# Designing a minibinder against a Brachionus glycosyl hydrolase

A phenylalanine lies on a strand of this Brachionus glycosyl hydrolase, with an asparagine and an arginine as neighbors. The surrounding strands and loops form the site for a helical minibinder of 66 residues.

Target sequence: MKLFFIYLIVVISLKLSNSCEPPDCDRLDCGTCGNACCSLEFLLQPDPNTLNIMISSLLHNGGPDDHYKFVTSSDLRPYNISCNFILQGIHTTLVKKYNDTLNFAIFPETSQKYFQSRMRAFSISQIGGAYCDEGQNYKNLIYLIKNLNVEYIENHVAGCEPTPRR

Starting binder sequence: QLKKSFSFDFNAEDLTKDELIEQIKSKVEELEQISPDDAEADAEIMQQLIALIKELPKIEKEEEDQ

Here is the predicted structure of the unmutated complex.
Amino acid sequence: MKLFFIYLIVVISLKLSNSCEPPDCDRLDCGTCGNACCSLEFLLQPDPNTLNIMISSLLHNGGPDDHYKFVTSSDLRPYNISCNFILQGIHTTLVKKYNDTLNFAIFPETSQKYFQSRMRAFSISQIGGAYCDEGQNYKNLIYLIKNLNVEYIENHVAGCEPTPRR
Amino acid sequence: QLKKSFSFDFNAEDLTKDELIEQIKSKVEELEQISPDDAEADAEIMQQLIALIKELPKIEKEEEDQ
Repeated sequence: MKLFFIYLIVVISLKLSNSCEPPDCDRLDCGTCGNACCSLEFLLQPDPNTLNIMISSLLHNGGPDDHYKFVTSSDLRPYNISCNFILQGIHTTLVKKYNDTLNFAIFPETSQKYFQSRMRAFSISQIGGAYCDEGQNYKNLIYLIKNLNVEYIENHVAGCEPTPRR
Repeated sequence: QLKKSFSFDFNAEDLTKDELIEQIKSKVEELEQISPDDAEADAEIMQQLIALIKELPKIEKEEEDQ
């Protein structure tokens, strides 16, 4: 009977250890190789509200690999802020179960009429993950965006390249 | 309220909704000014922005409960 109580205490303790929320779980840097994070900018054909709905829906449904989760979406339009939407999701790696936090800032794009949204997309490894990422943070973002099936342009890449091997 | 590892000077008990919105607006402006090629700067600003945005529902809920 005491083994049962010990098992129960261990199970409860494991559940409590998983209770932190982003950004509290996130790294404060991009790692020793500079790629434990990835920052991209996109121009996308849909308007910001449509894009917010599409990305939120894809995250709610587990994304392309069923390892994405929706965390939150915030509509900033009522506050007269130049960013329309901020979204957050999580991707969990398949084998080692490492979490990466995904953040998206969606702006209206007004410099031309075809691409209606400009989006800053950001993926960062959580604490306890890889110090030198093999391009996972880039994959988290690009796999999601490709599976929206919308026309887009990828403008900038920082911290996204896999660590070179000798 | 806000993550201690960020240099936020505010006590959440003293922060009004309007003050929070102004901080969010300021962080969005910082994000727009930073080149996407600087991933470390993006990481810091984006994390601070997310922390601020997550406080909005908490302040609105407190106002409703009063």

Every structure and binding effect described here is computed, not measured.

The phenylalanine is target F122, and its neighbors are N103 and R120. The binder's third helix crosses them, while its second helix rests against target Y79, I81 and F107. Each step makes several replacements in the reference, the best design so far, so its outcome belongs to the whole group.

1. The binder receives S5->G, K25->E, M46->G and L56->H. M46 lies on target N103 and F122, K25 on target I81, and L56 on target Y79. The result is a much poorer predicted binder, with no reliable placement on the target. Glycine removes side-chain packing and tends to destabilize helices, and either effect may contribute.

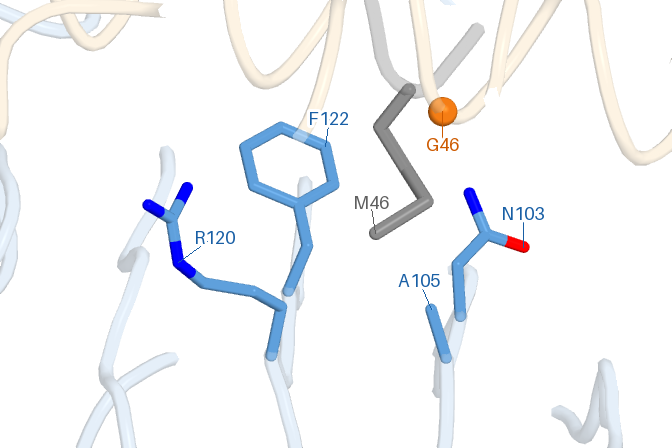
M46->G beside target N103, R120 and F122, with the old side chain gray, the new one orange and target residues blue. In every panel, a dashed line is a polar contact in that particular model; the text counts only contacts that most of the models share.

2. K3->R, S5->T and D37->E accompany V28->Q. Only V28 has substantial contacts, with target I81, C83 and F107. The set is predicted to be strongly deleterious. Q28 keeps target I81 and hydrogen-bonds to S82, but the binder shifts and its E32 loses polar links to target S82 and R118. An amide probably suits this nonpolar patch badly.

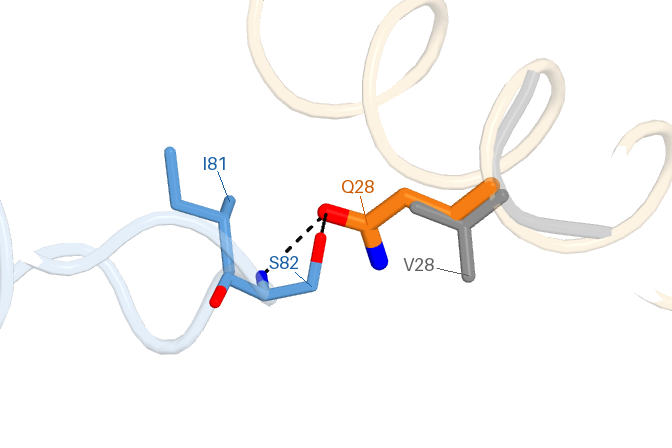
V28->Q near target I81 and S82, with the old binder overlaid on the new pose.

3. This step combines P36->E, D37->Y and E60->M. In the binder's loop, P36 touches target H156 and D37 grazes target V157 and A158; farther along, E60 hydrogen-bonds to target Y79. The variant is a poorer predicted binder. The H156 contact and the hydrogen bond disappear while Y37 adds little, which may explain the decline.

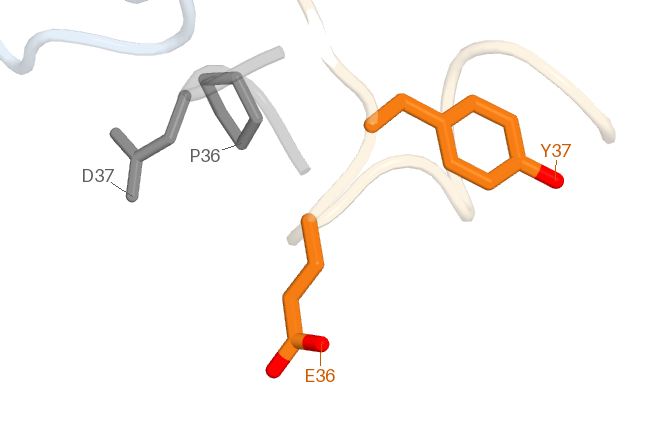
P36->E and D37->Y, with the old binder overlaid on the new pose and no target residue near enough to draw.

4. The replacements are S5->A, I50->L, L56->G and E60->Q. I50 meets target N103, while L56 and E60 meet target Y79. A much poorer predicted binder results, and its binding position is uncertain. Glycine may weaken the third helix and its hold on Y79, though there are no dependable contacts to confirm this.

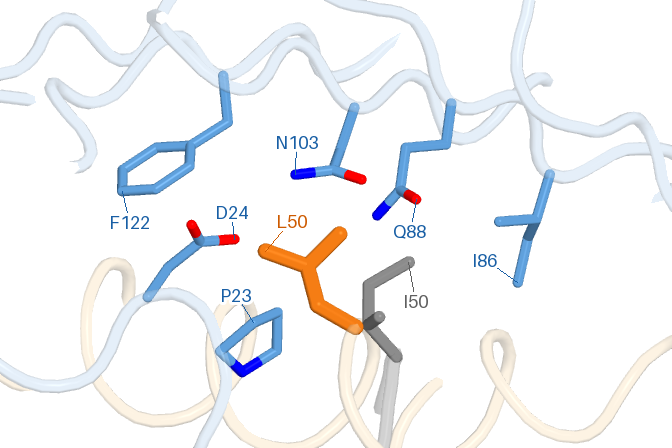
I50->L among target I86, Q88 and N103.

5. I24->W, E32->M, M46->S and L49->I alter both contacting helices. I24 touches target I81, E32 pairs with target R118, M46 covers target F122, and L49 touches target I86. Together they are predicted to be strongly deleterious. No trustworthy complex emerges, plausibly because a charged partner and a long nonpolar side chain are removed at once.

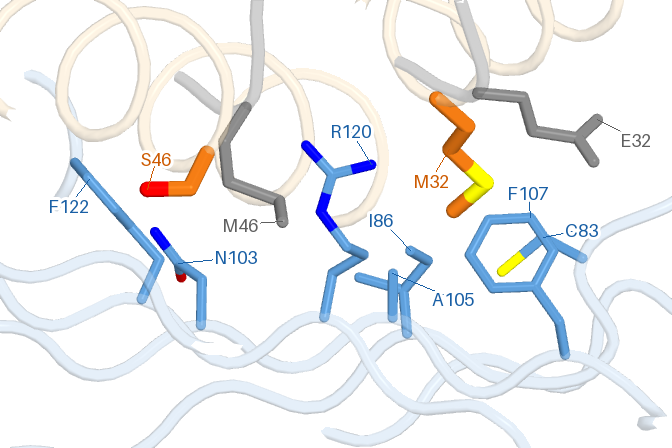
E32->M and M46->S near target F107, R120 and F122, with the variant overlaid on the earlier pose.

6. V28->Y joins the loop replacements I34->L, S35->N and D37->G. V28 sits against target I81, C83 and F107, whereas the loop residues make little contact. This is a much poorer predicted binder. Y28 additionally reaches target L76 and I86, and G37 forms a backbone hydrogen bond with target V157. However, the binder moves and its E32 leaves target S82 and F107, suggesting that the ring is too large for the original fit.

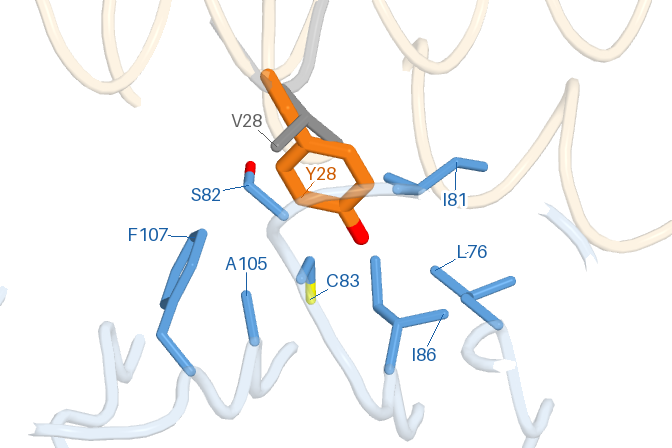
V28->Y among target L76, I81, C83, I86 and F107.

7. The third helix takes A43->H, M46->V, I50->H and E60->D. The first three old residues cover target F122 and N103, and E60 bonds to target Y79. The predicted effect is strongly deleterious. H50 hydrogen-bonds to target N103, but H43 meets target I124 instead of F122, V46 retains only N103, and D60 scarcely reaches Y79. Uncovering the target's aromatic ring is a likely cost.

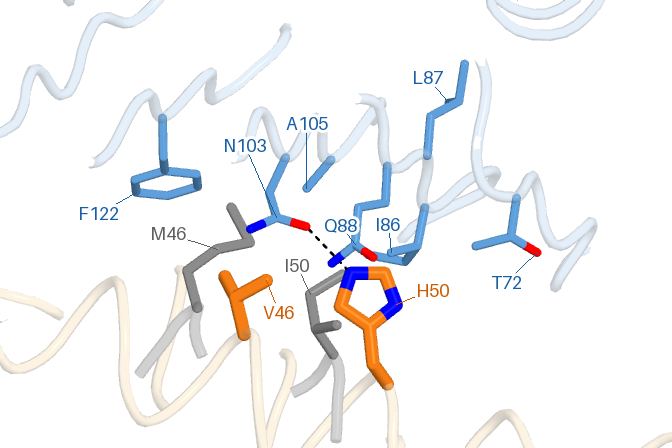
I50->H and M46->V near target I86, Q88, N103 and F122.

8. Next come S5->M, I50->F, A51->R and K54->R. I50 touches target N103, A51 grazes target P23, and K54 hydrogen-bonds to target Q88 and the P22 backbone. The variant is a better predicted binder and becomes the reference. F50 spreads across target I86, L87, Q88 and N103, R51 rests on target P23, and R54 forms salt bridges with target E21 and D24. Broader packing and complementary charge may both help.

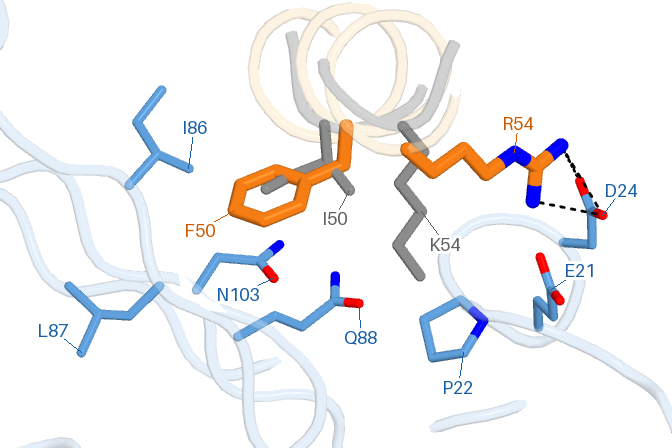
I50->F and K54->R with target E21, D24, I86, Q88 and N103.

9. K25->M, A39->W, A43->Y and L56->M replace residues that touch target I81, A158, F122 and Y79, respectively. The combination is predicted to be strongly deleterious. W39 reaches target C30, G31, C37 and F122, and Y43 adds target I124, but the binder shifts and its E40 loses a hydrogen bond to the target C30 backbone. Two large rings in place of methyl groups probably crowd the helix out of position.

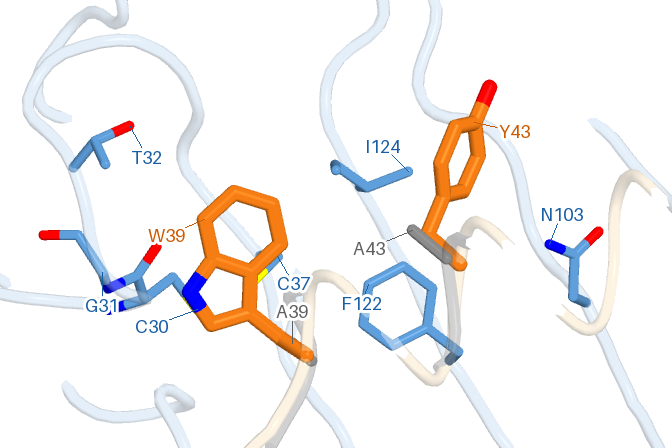
A39->W and A43->Y near target C30, C37, F122 and I124, with the old binder overlaid on the new pose.

10. The binder takes K25->L, L31->Y, E40->M and L49->E. K25 touches target I81, L31 target R120, E40 target D29 and C30, and L49 target I86. The outcome is a much poorer predicted binder that cannot be placed with confidence. A charge against nonpolar I86 and extra bulk beside R120 are both possible causes.

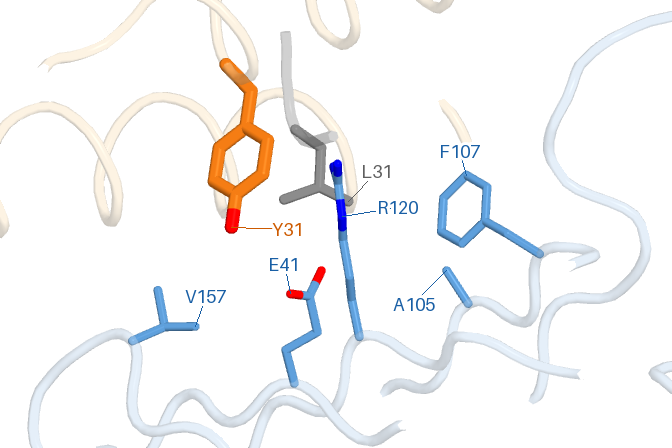
L31->Y beside target F107 and R120.

11. E13->L, A39->L and M46->W are made together. E13 has no lasting contact, A39 touches target A158, and M46 lies on target N103 and F122. The group is predicted to be beneficial and is carried forward. W46 spans target N103, F104, A105, R120 and F122, while L39 adds target C30 and C37. Fuller coverage by the flat indole and the leucine apparently outweighs the loss of contact between binder L49 and target I86.

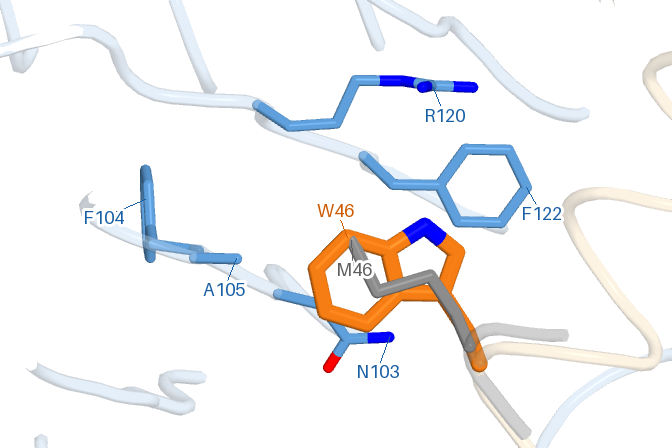
M46->W against target N103, F104, A105, R120 and F122.

12. This step introduces L39->K, W46->E, Q47->S and F50->Q. L39 lies by target C30 and C37, Q47 touches target P23, and the two rings cover the strands around target N103. The variant is a poorer predicted binder. E46 and Q50 both hydrogen-bond to N103, and S47 bonds to target D26, yet these polar links seem not to repay the lost aromatic packing.

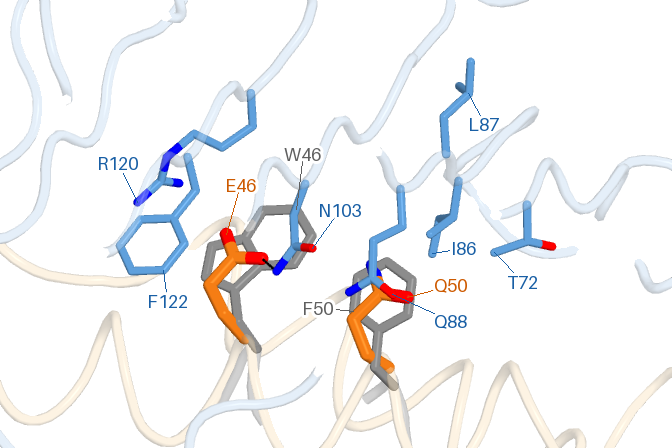
F50->Q and W46->E near target I86, Q88, N103 and F122.

13. The replacements are F6->W, E40->L and W46->L. F6 touches target I12, E40 bonds to the target C30 backbone, and W46 covers the patch around target F122. They are predicted to be strongly deleterious. L46 keeps only target N103 and F122, L40 trades its hydrogen bond for contact with target L28, and W6 has no lasting partner. Nonpolar character alone may not substitute for the breadth of tryptophan at position 46.

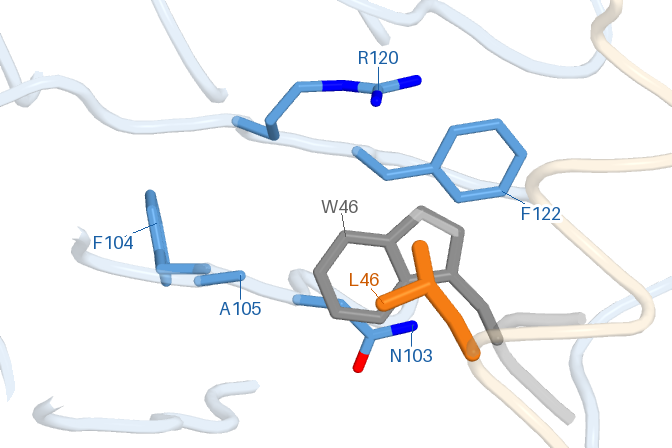
W46->L against target N103, F104, A105, R120 and F122.

14. P36->G, D42->E, P57->R and I59->V come next. P36 touches target H156, D42 engages target S39, R120 and F122, and the other two have no lasting contacts. This better predicted binder becomes the reference. E42 keeps the aspartate's partners, while R57 gains hydrogen bonds to target T72 and S74. These bonds may explain the gain, as may removing a proline from the third helix.

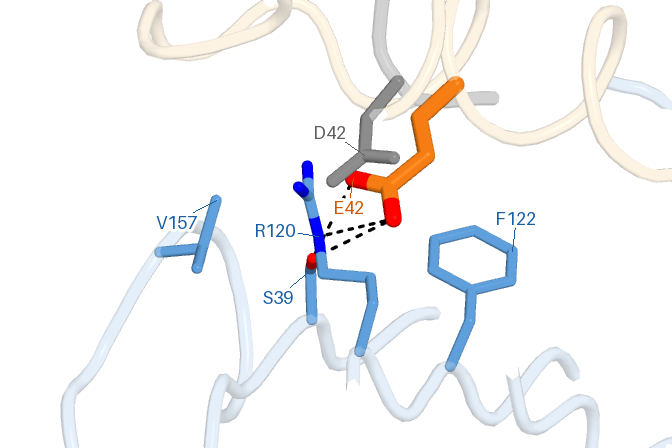
D42->E with target S39, R120 and F122.

15. The binder receives L39->F, Q47->N, R54->N and L56->V. L39 lies by target C37, Q47 bonds to the backbone of target P23 and D24, R54 pairs with D24, and L56 touches target Y79. The set is predicted to be neutral, so the reference stands. F39 and V56 still pack in the same regions, while N47 and N54 disengage. The lost polar contacts may be worth little, or be offset elsewhere.

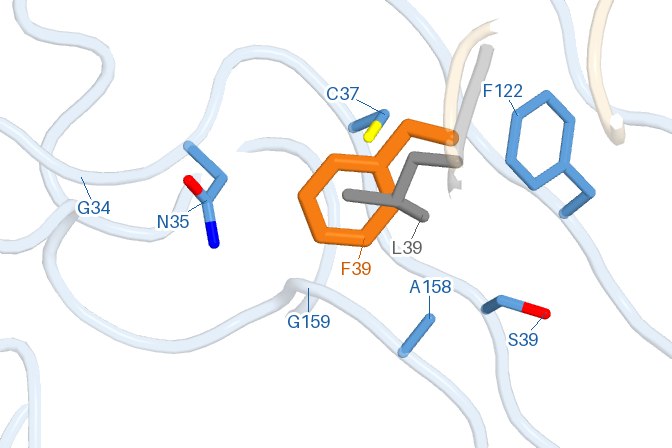
L39->F near target N35, C37, A158 and G159.

16. F8->I, I34->V and K58->T change residues with little target contact, although I34 brushes target R120. The variant is neither a better nor a poorer predicted binder and is not kept. V34 still brushes R120, and the other two remain unengaged, consistent with tolerance outside the main interface.

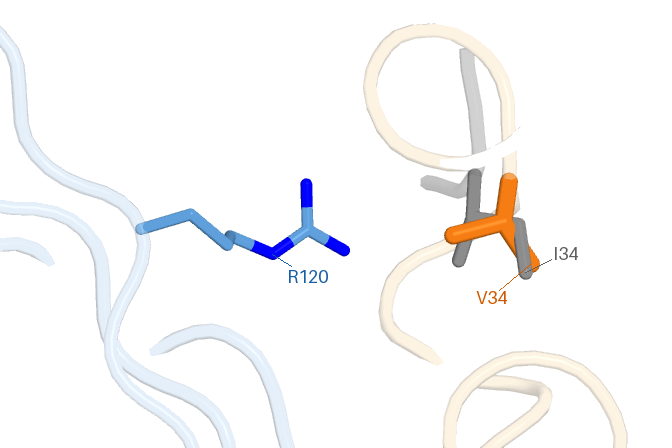
I34->V beside target R120.

17. D9->A and E44->R accompany V28->I and Q47->A. V28 touches target I81, C83 and F107, and Q47 bonds to the target backbone at P23 and D24. The predicted effect is neutral, leaving the reference unchanged. I28 retains target C83 and F107, and A47 touches P23 without hydrogen bonds. Position 28 seems to accept a similar branched side chain, and the bonds from Q47 again look dispensable.

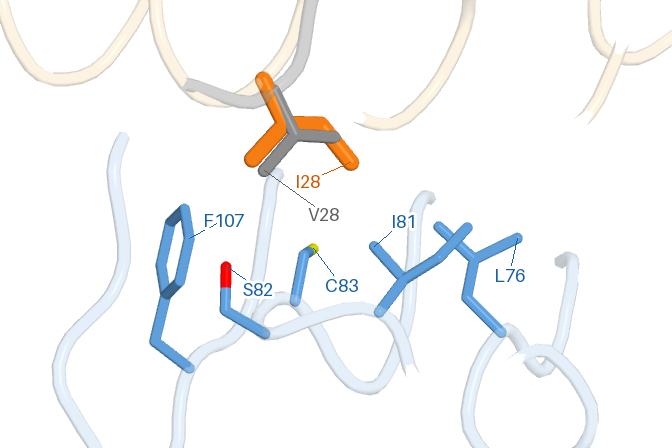
V28->I among target I81, C83 and F107.

18. This step makes L31->F, E32->S, L39->T and E42->R. L31 and E42 both engage target R120, E32 pairs with target R118, and L39 lies by target C30 and C37. The changes are predicted to be deleterious. Both salt bridges vanish, F31 lacks the backbone hydrogen bond to R120, and T39 covers less surface. R42 lies against target V157, perhaps repelled by the positive R120.

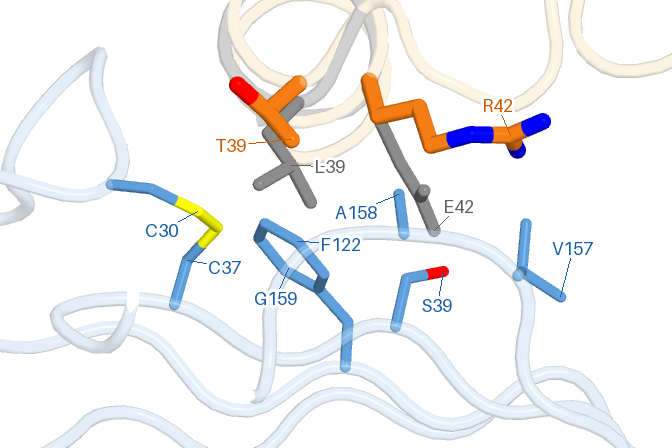
L39->T and E42->R near target C30, C37, S39 and V157.

19. D9->V, I21->W, W46->Q and L49->V are combined. I21 touches target Y79, W46 covers the patch around target F122, and L49 meets target I86. A poorer predicted binder results. W21 adds target L76 and I81 and hydrogen-bonds to Y79, while V49 keeps I86. Q46 bonds to target N103 but gives up F104, A105 and R120, which probably outweighs those gains.

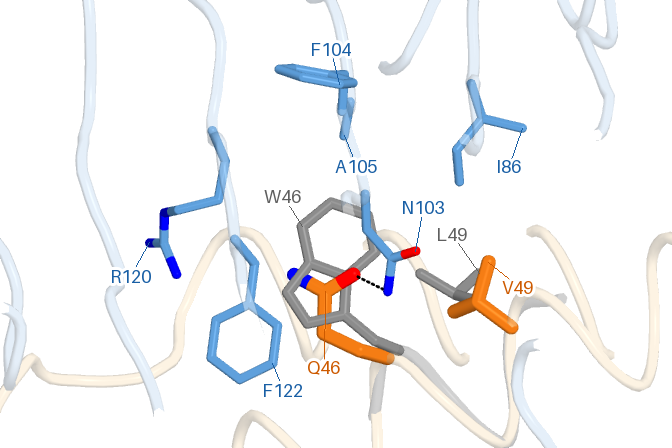
W46->Q and L49->V near target I86, N103 and F122.

The best design overall is the reference from step 14. It carries all the replacements from steps 8, 11 and 14 and is a much better predicted binder than the start, with a confidently modelled interface.

Final binder sequence: QLKKMFSFDFNALDLTKDELIEQIKSKVEELEQISGDDLEAEAEIWQQLFRLIRELRKVEKEEEDQ

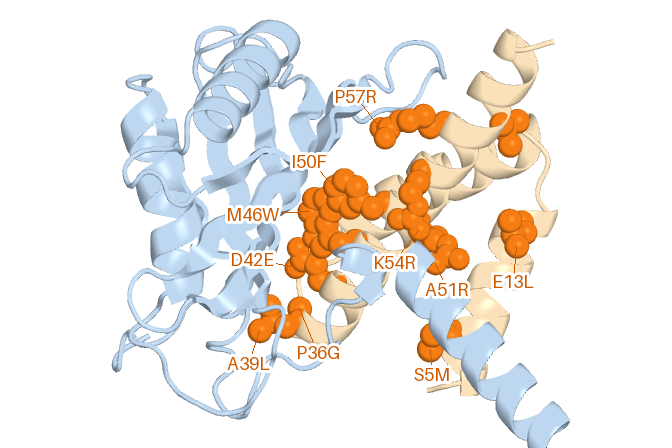
The final complex, with the target pale blue, the binder pale orange and side chains that differ from the start as orange spheres.

The predictions favor broad aromatic side chains at the center of the third helix: W46 over target N103, R120 and F122, and F50 over target I86 to Q88. Around them, they favor leucine or phenylalanine at binder position 39, a small alanine at 43, and valine or isoleucine at 28. Nonpolar binder residues at 21, 24, 49, 53 and 56 cover target Y79, I81 and I86. The favored polar arrangement places binder acids at 32 and 42 opposite target R118 and R120, arginines at 51 and 54 near target D24, R57 by target T72 and S74, and E60 by target Y79.

Because no replacement is tested alone, each preference is an inference. On that basis, the predictions favor avoiding smaller or polar residues at 46, polar residues at 50, glutamine or tyrosine at 28, rings at 43, a charge at 49, a positive charge at 42, and glycine within the contacting helices.